# Substitutions in a minibinder against a DUF2911 domain-containing protein

Target, a DUF2911 domain-containing protein from Bacteroidota: MRKILFGLATLLTLTATNIFAQQAAQSPASNATGKIGNANITINYGSPSVKGRVIWGELVPYGKVWRTGANKATTFETDADITVEGQPLKKGKYALFTIPEKNEWTIIFNKTTDQWGAFNYKQDDDVLRVKAKPSASNESVESLKFEVGKNGVTIKWEKIAVSFGVK

Starting design, an 86-residue minibinder: MSNREREEELIRAIRKKMKMARDMLAKIIEIMRRIRRARRAGNEEAEEDLLLFLKVMMNEFKELLESIQLDMLALLQVMAEEEDDQ

Predicted structure:
Amino acid sequence: MRKILFGLATLLTLTATNIFAQQAAQSPASNATGKIGNANITINYGSPSVKGRVIWGELVPYGKVWRTGANKATTFETDADITVEGQPLKKGKYALFTIPEKNEWTIIFNKTTDQWGAFNYKQDDDVLRVKAKPSASNESVESLKFEVGKNGVTIKWEKIAVSFGVK
Amino acid sequence: MSNREREEELIRAIRKKMKMARDMLAKIIEIMRRIRRARRAGNEEAEEDLLLFLKVMMNEFKELLESIQLDMLALLQVMAEEEDDQ
């Protein structure tokens, strides 16, 4: 009996290893953290890869609300009140959506944090919207990356980077 | 976290995601009907916009279904570990 159960546990372990390999091929969960002033910022997101696809205007349509990631909507958490592009944002946890456009992005902080994709996004739940200008980069960033710097947050993917200021 | 707490957390997560999947399916079906109406009306601009939206929604739905499957397999692993602890 114990030897049979030991064999089953080994088989289940091998199966779990295959599942983890499959999940690693799916836009893995990532986070970005940093301190801005007295606020500790934590951003949790799914990190999709380009994989030879056309991103801007196709996979991520212009003018449509985007979860700014993969799987669950990106979350942005601050443990202190901050300002984002000069506008107040109370301490708490928010879903972070964006509306990509060729010349100007909208950065959205939404109070409903537990969302899959942008599927159930409701503008009525937005607590703050700010504008940010995208910039082109020479080198392609294969996997979506958030960075928390001393003065703001930068979103990079493929050949576009977008930053918004935080104080 | 104990296996019992991990099991309960996974069950709650699966149930929540299944509700999301049901809601997403209903919206996807609604968008498909709107595409049909736009096509019948000859409104090519609306049809193309809705098709792009549908493509995004279908990808999000696929990701959710895959996530549910992974949670279910993780639940089986936790349950197998509980049996081995007896």
């Amino acid at each position: 009996m114990r030897k049979i159960l030991f064999g089953l546990a080994t088989l289940l372990t091998l199966t779990a290893t295959n599942i983890f390999a499959q999940q690693a091929a799916q836009s893995p969960a990532s986070n970005a953290t940093g301190k801005i002033g007295n606020a500790n910022i934590t951003i949790n997101y799914g990190s999709p890869s380009v994989k030879g696809r056309v991103i801007w205007g196709e996979l991520v349509p212009y003018g449509k609300v985007w979860r700014t990631g993969a799987n669950k909507a990106t979350t942005f958490e601050t443990d202190a009140d901050i300002t984002v592009e000069g506008q107040p944002l109370k301490k708490g946890k928010y879903a972070l959506f964006t509306i990509p456009e060729k010349n100007e992005w909208t950065i959205i902080f939404n109070k409903t944090t537990d969302q899959w994709g942008a599927f159930n996004y409701k503008q009525d739940d937005d607590v703050l919207r700010v504008k940010a200008k995208p910039s082109a980069s020479n080198e392609s960033v294969e996997s979506l990356k958030f960075e928390v710097g001393k003065n703001g947050v930068t979103i990079k993917w493929e050949k576009i980077a977008v930053s918004f200021g935080v104080k | 976290m104990s296996n019992r707490e991990r099991e309960e957390e996974l069950i709650r997560a699966i149930r929540k995601k299944m509700k999301m999947a049901r809601d997403m399916l209903a919206k996807i079906i609604e968008i498909m009907r709107r595409i049909r109406r736009a096509r019948r009306a000859g409104n090519e601009e609306a049809e193309e916009d809705l098709l792009l939206f549908l493509k995004v929604m279908m990808n999000e739905f696929k990701e959710l279904l895959e996530s549910i499957q992974l949670d279910m397999l993780a639940l089986l692993q936790v349950m197998a570990e509980e049996e081995d602890d007896q």

The site centres on a target loop from D114 to N120, which carries the aromatic residues W116 and F119. Nearby target loops contribute P61 and the charged E58, K64 and R67. The binder meets this surface with helices 1 and 2. Nothing here was assayed: all structures and effects on binding are model predictions.

## Trial 1: E63M and D84N

As a result of E63M and D84N, much of the predicted affinity is lost. Binder E63, on helix 2, forms a salt bridge with target R67, hydrogen-bonds to the N71 backbone and lies against N71 and W116. Methionine cannot replace these polar interactions, and the variant has no reliable pose. Binder D84 has no stable target contact, so E63M is the likelier cause.

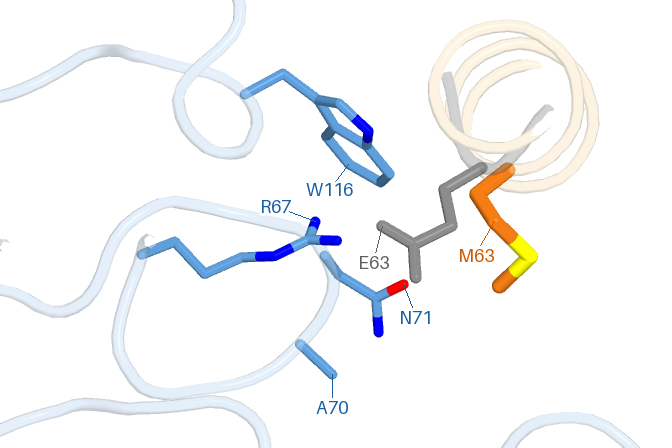
E63M near target R67, N71 and W116, with the old side chain gray, the new one orange and target residues blue. Each close-up shows one of several predicted models, with close polar atoms joined by dashes; a bond that most other predictions lack is treated as absent in the text.

## Trial 2: M20W and M72K

For M20W and M72K, the predicted outcome against the starting design is a large gain. Binder M20, on helix 1, only grazes target W116, whereas the broad tryptophan ring rests on D114, Q115, W116 and F119. The pose shifts, and binder M57 leaves target F119. Binder position 72 has no lasting contact in either form, which suggests that the tryptophan is responsible. Both substitutions are carried forward.

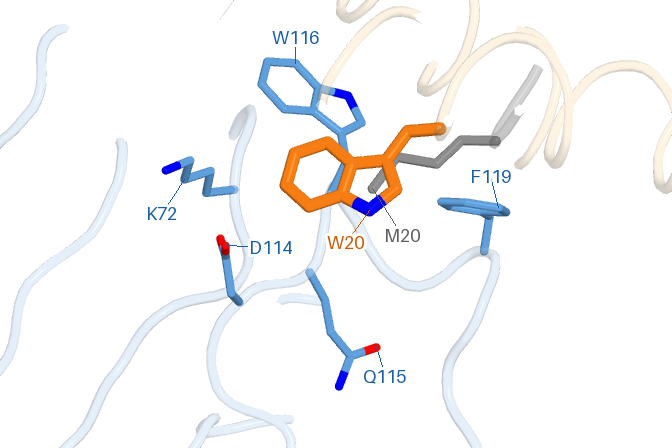
M20W with target K72, D114, Q115, W116 and F119.

## Trial 3: W20E and E60L

With W20E and E60L, predicted binding is far looser than for the best design so far. Glutamate replaces the ring at binder position 20. On helix 2, leucine removes the carboxylate of E60, which lies on target G117 and hydrogen-bonds to the backbone of A118 and F119. No dependable pose emerges, and either change could explain that.

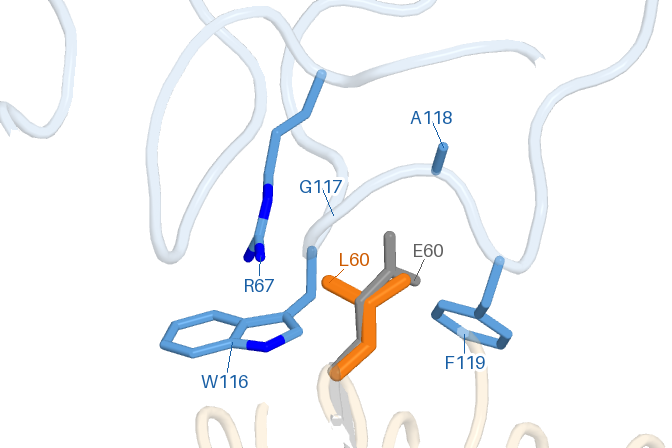
E60L laid onto the earlier pose, beside target R67 and W116 to F119.

## Trial 4: M24A and F53D

The M24A and F53D substitutions enhance predicted affinity. Alanine at binder position 24, on helix 1, still touches target F119. On helix 2, F53 has no persistent contact, but aspartate forms a salt bridge with target K64. Binder K27 gains contact with target N120 and loses a hydrogen bond to F119, while binder W20 and D23 lose their packing on F119. The charge pair, the smaller side chain or both may help. Both substitutions are kept.

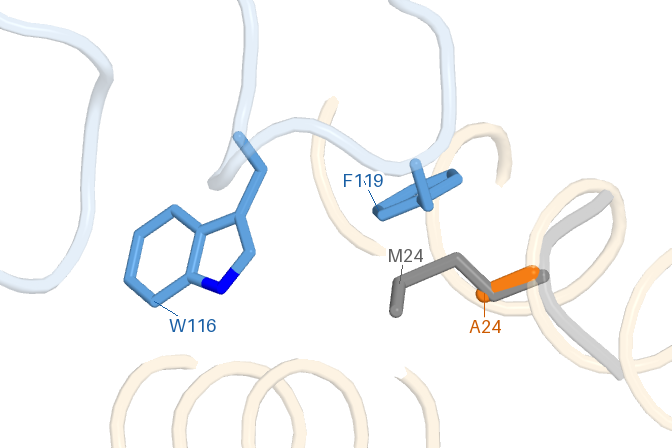
M24A with target W116 and F119.

## Trial 5: E63T and L70Y

The E63T and L70Y variant is predicted to bind less strongly than the best design so far. Threonine at binder position 63 hydrogen-bonds to target W116 but gives up the salt bridge to R67, a plausible cost. Further along helix 2, L70 lies against target F20 and A24, and tyrosine keeps only F20. Binder W20 also loses contact with target K72.

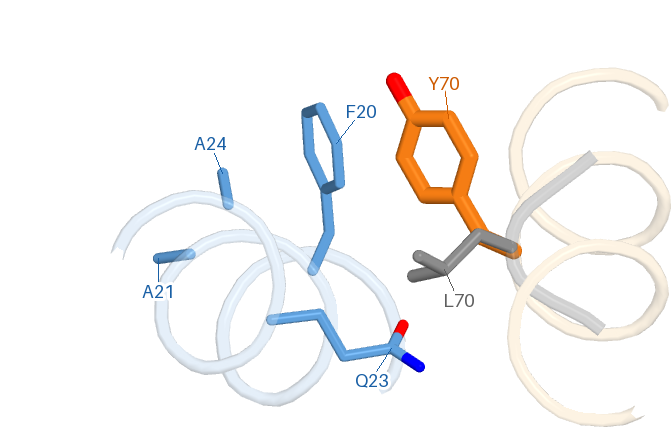
L70Y with target F20, A21, Q23 and A24.

## Trial 6: E60K and E63L

After E60K and E63L, modelled binding drops sharply. Lysine cannot accept hydrogen bonds from the target backbone at A118 and F119, and leucine cannot pair with target R67. With both binder carboxylates gone, the model cannot place the binder with confidence.

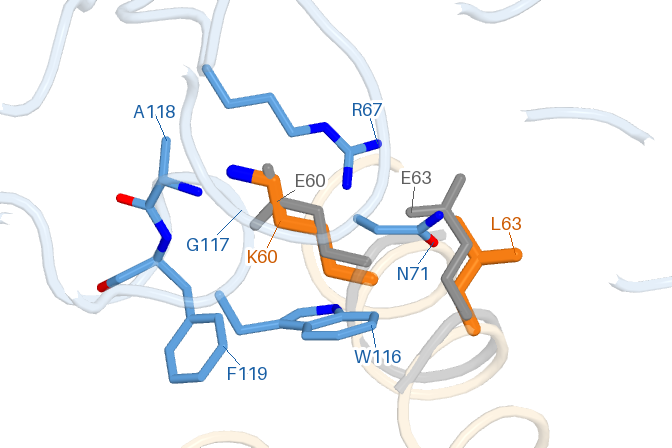
E60K and E63L laid onto the earlier pose, near target R67, N71 and W116 to F119.

## Trial 7: M57F and E60D

As a result of M57F and E60D, predicted affinity is lost. Binder position 57, on helix 2, contacts target F119 as either methionine or phenylalanine. Binder D60 keeps its contacts with target W116, G117 and A118 and gains a salt bridge to R67, but loses the hydrogen bond to F119. Binder K55 gains a hydrogen bond to the backbone of target E58. Aspartate's shorter reach or phenylalanine's bulk may outweigh these additions.

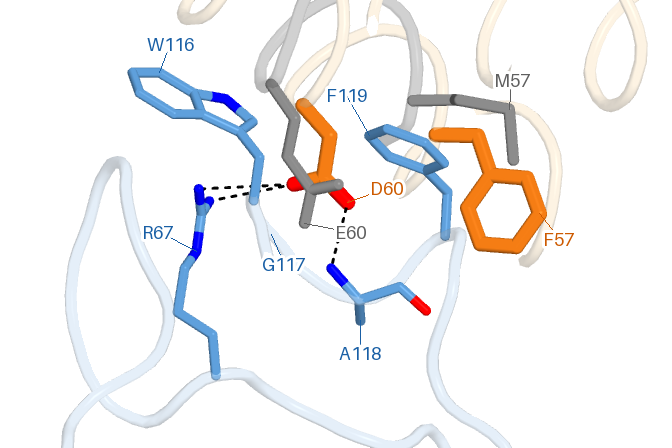
E60D and M57F with target R67 and W116 to F119.

## Trial 8: A24L and E60R

For A24L and E60R, the computed outcome is a large loss. Leucine adds bulk where binder A24 meets target F119. Arginine puts a long, positive side chain where binder E60 accepts backbone hydrogen bonds, near target R67. No reliable pose results, consistent with crowding, charge repulsion or both.

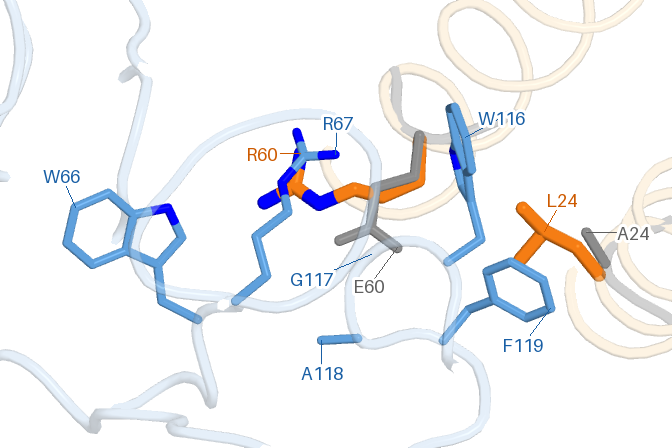
E60R and A24L laid onto the earlier pose, near target R67 and W116 to F119.

## Trial 9: K27E and L64Y

With K27E and L64Y, binding is expected to be much looser than for the best design so far. Binder K27, on helix 1, lies against target F119 and N120 and close to K122, so a negative charge might seem suitable. Binder L64, on helix 2, rests on target W116, where tyrosine may be too large. The pose becomes uncertain, leaving the separate effects unresolved.

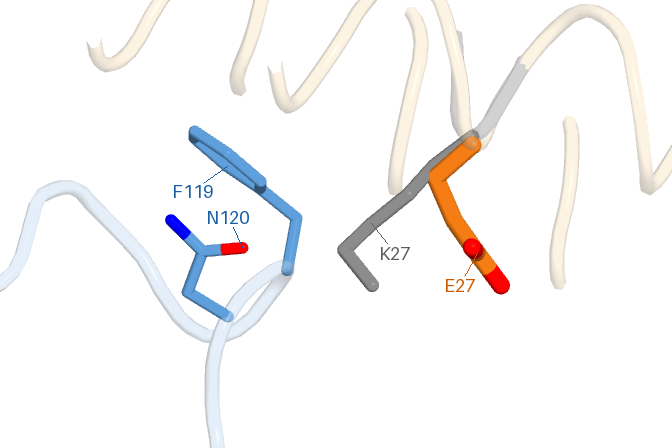
K27E laid onto the earlier pose, beside target F119 and N120.

## Trial 10: L64F and L73F

The L64F and L73F substitutions greatly reduce predicted affinity. Binder F64 still contacts target W116. On the same helix, L73 rests on target F20, whereas phenylalanine only brushes T13 and T17. Binder E60 gains a salt bridge to target R67, and binder W20 loses target K72. The rings may fit poorly, but these contacts do not explain so large a drop.

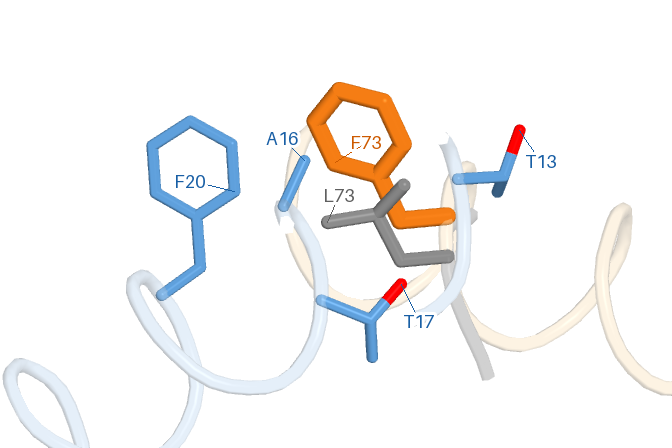
L73F with target T13, A16, T17 and F20.

## Trial 11: D53E and L64K

The D53E and L64K variant is predicted to bind far less strongly than the best design so far, and has no dependable pose. Glutamate retains the charge that pairs binder position 53 with target K64. Lysine at binder position 64 is the more drastic change and the likelier cause, since it replaces a nonpolar contact on target W116 with a charged side chain.

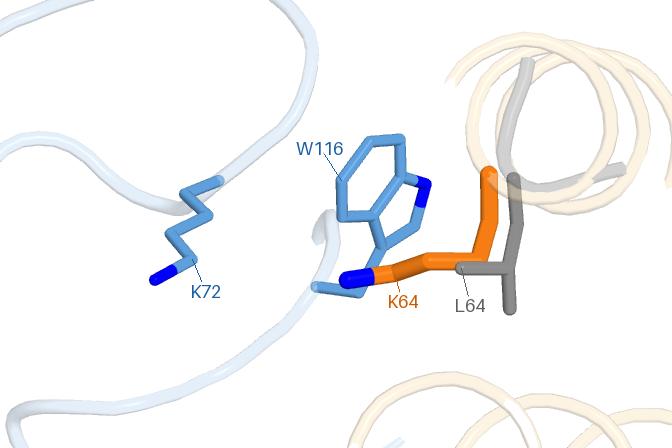
L64K laid onto the earlier pose, near target K72 and W116.

## Trial 12: W20D and Q77L

After W20D and Q77L, modelled binding falls steeply. Binder W20 covers target K72, D114, Q115 and W116, while aspartate holds none of them. On helix 2, Q77 only grazes target T13, L14 and T17, and leucine makes no stable contact. The pose shifts, bringing binder I28, E60 and F61 against target F119, although E60 loses its hydrogen bond there. Removal of the ring is the probable cause.

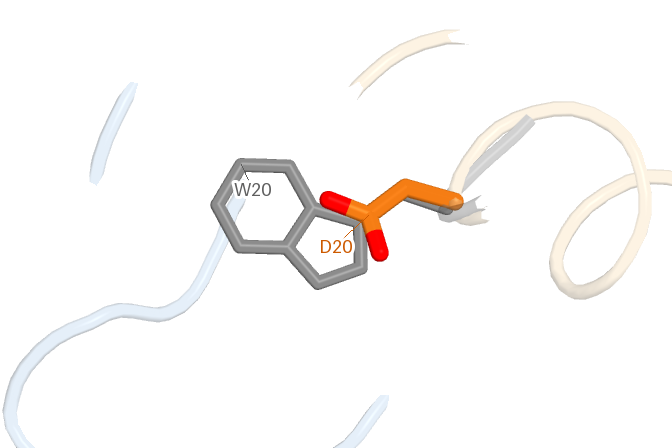
W20D with the old binder laid onto the new pose, and no target residue close enough to draw.

## Trial 13: M57V and E66Q

As a result of M57V and E66Q, predicted affinity is gained. The compact valine keeps binder position 57 against target F119, and Q66 on helix 2 brushes target Q23, where glutamate had no lasting contact. Binder D23 now lies against target F119 and N120 and hydrogen-bonds to N120. Binder K27 leaves N120, and E60 loses its hydrogen bond to F119. The loop may seat better against a smaller side chain, though neither substitution is tested alone. Both are carried forward.

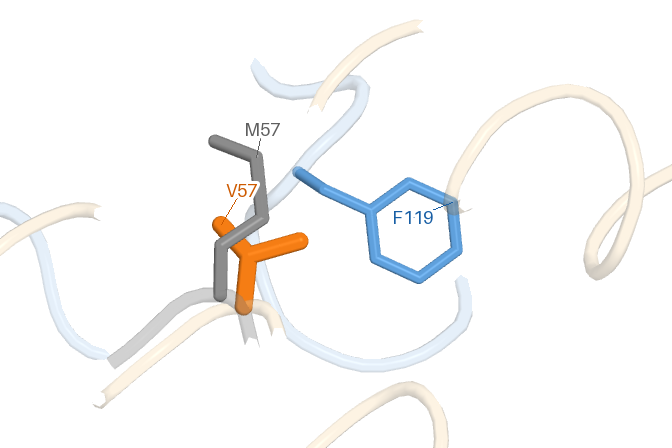
M57V with target F119.

## Trial 14: K55A and E60D

For K55A and E60D, the predicted outcome against the best design so far is a loss. Alanine removes the faint contact of binder K55, on helix 2, with target E58. Binder D60 again pairs with target R67 and keeps its contacts with W116 and F119, but loses G117 and the hydrogen bond to A118. Together with trial 7, this suggests that glutamate's length matters as well as its charge.

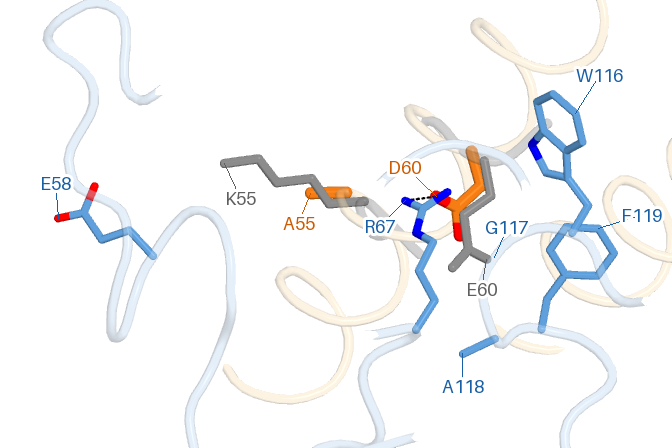
E60D and K55A with target E58, R67 and W116 to F119.

## Trial 15: A24Y and D53L

With A24Y and D53L, predicted binding is far looser. Binder Y24 keeps target F119 and adds packing and a hydrogen bond to W116, but leucine at position 53 abolishes the salt bridge to target K64. Binder E63 and L70 gain contacts, while K16, W20 and D23 lose contacts with target D114, K72 and N120, respectively. The large ring may displace helix 1, adding to the cost of the lost charge pair.

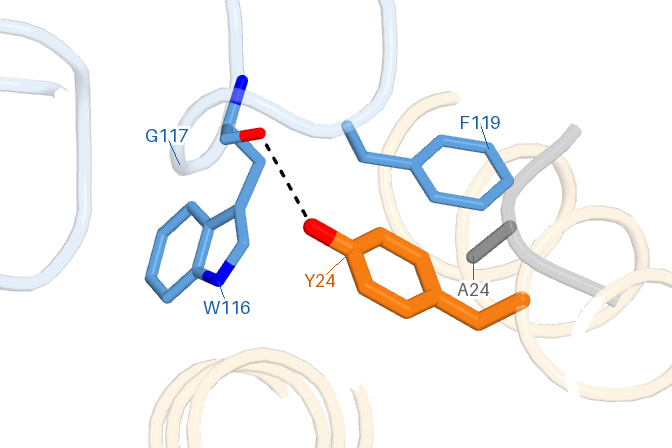
A24Y with target W116, G117 and F119.

## Trial 16: D23Y and E63A

The D23Y and E63A substitutions reduce predicted affinity. Tyrosine at binder position 23, on helix 1, still touches target N120 but loses the hydrogen bond to it and the contact with F119. Alanine at position 63 gives up the salt bridge to target R67 and only skims N71 and W116. Either loss could account for the result.

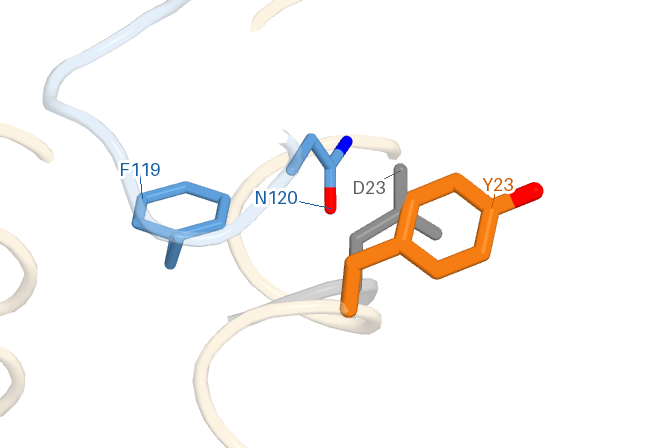
D23Y with target F119 and N120.

## Trial 17: A24G and L70K

The A24G and L70K variant is predicted to bind less strongly than the best design so far. Without its methyl group, binder position 24 hardly reaches target F119, and glycine may also weaken the helix. Binder position 70 has no stable contact before or after. Binder D23 and E63 lose their packing on target F119 and W116, respectively, and new contacts from binder E60 and F61 apparently do not compensate.

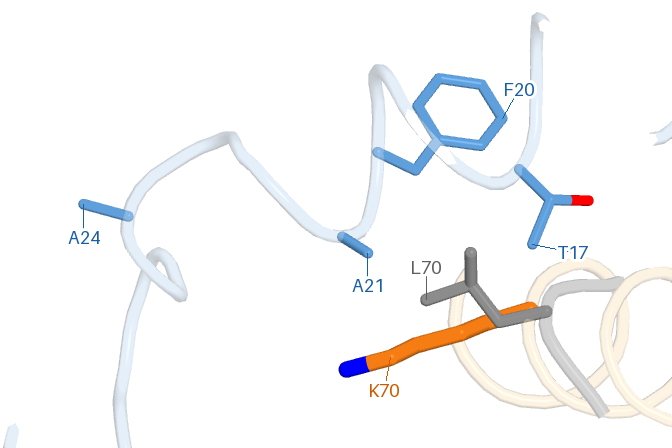
L70K with target T17, F20, A21 and A24.

## Final design

The best design overall comes from trial 13 and carries M20W, M24A, F53D, M57V, E66Q and M72K. It is predicted to bind far more strongly than the starting design, with a confidently modelled interface.

Final sequence: MSNREREEELIRAIRKKMKWARDALAKIIEIMRRIRRARRAGNEEAEEDLLLDLKVVMNEFKELLQSIQLDKLALLQVMAEEEDDQ

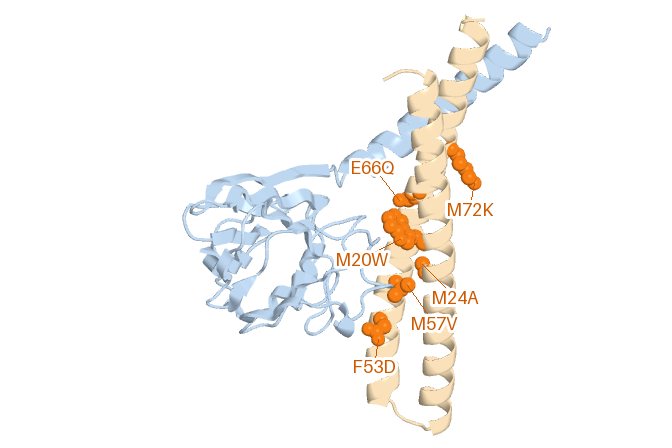
The final complex, with the target pale blue, the binder pale orange and side chains that differ from the start as orange spheres.

## What this target wants from a binder

Because substitutions come in pairs, these preferences are inferences. The predictions favor a close fit around the target loop from D114 to N120. Target W116 is best met by tryptophan at binder position 20 and leucine at 64, with binder S67 alongside. Target F119 suits compact nonpolar side chains, namely alanine at binder position 24 and valine at 57.

The predictions also favor well-placed carboxylates. Binder E60 reaches the loop backbone, E63 pairs with target R67, D49 and D53 pair with target K64, and D23 hydrogen-bonds to target N120. Binder K16 supplies the opposite charge to target D114.

On the binder, the predictions argue against replacing E60, even with aspartate, or removing the charge at 53 or 63. They also disfavor acidic residues at 20, aromatic residues or lysine at 64, and either bulk or glycine at 24.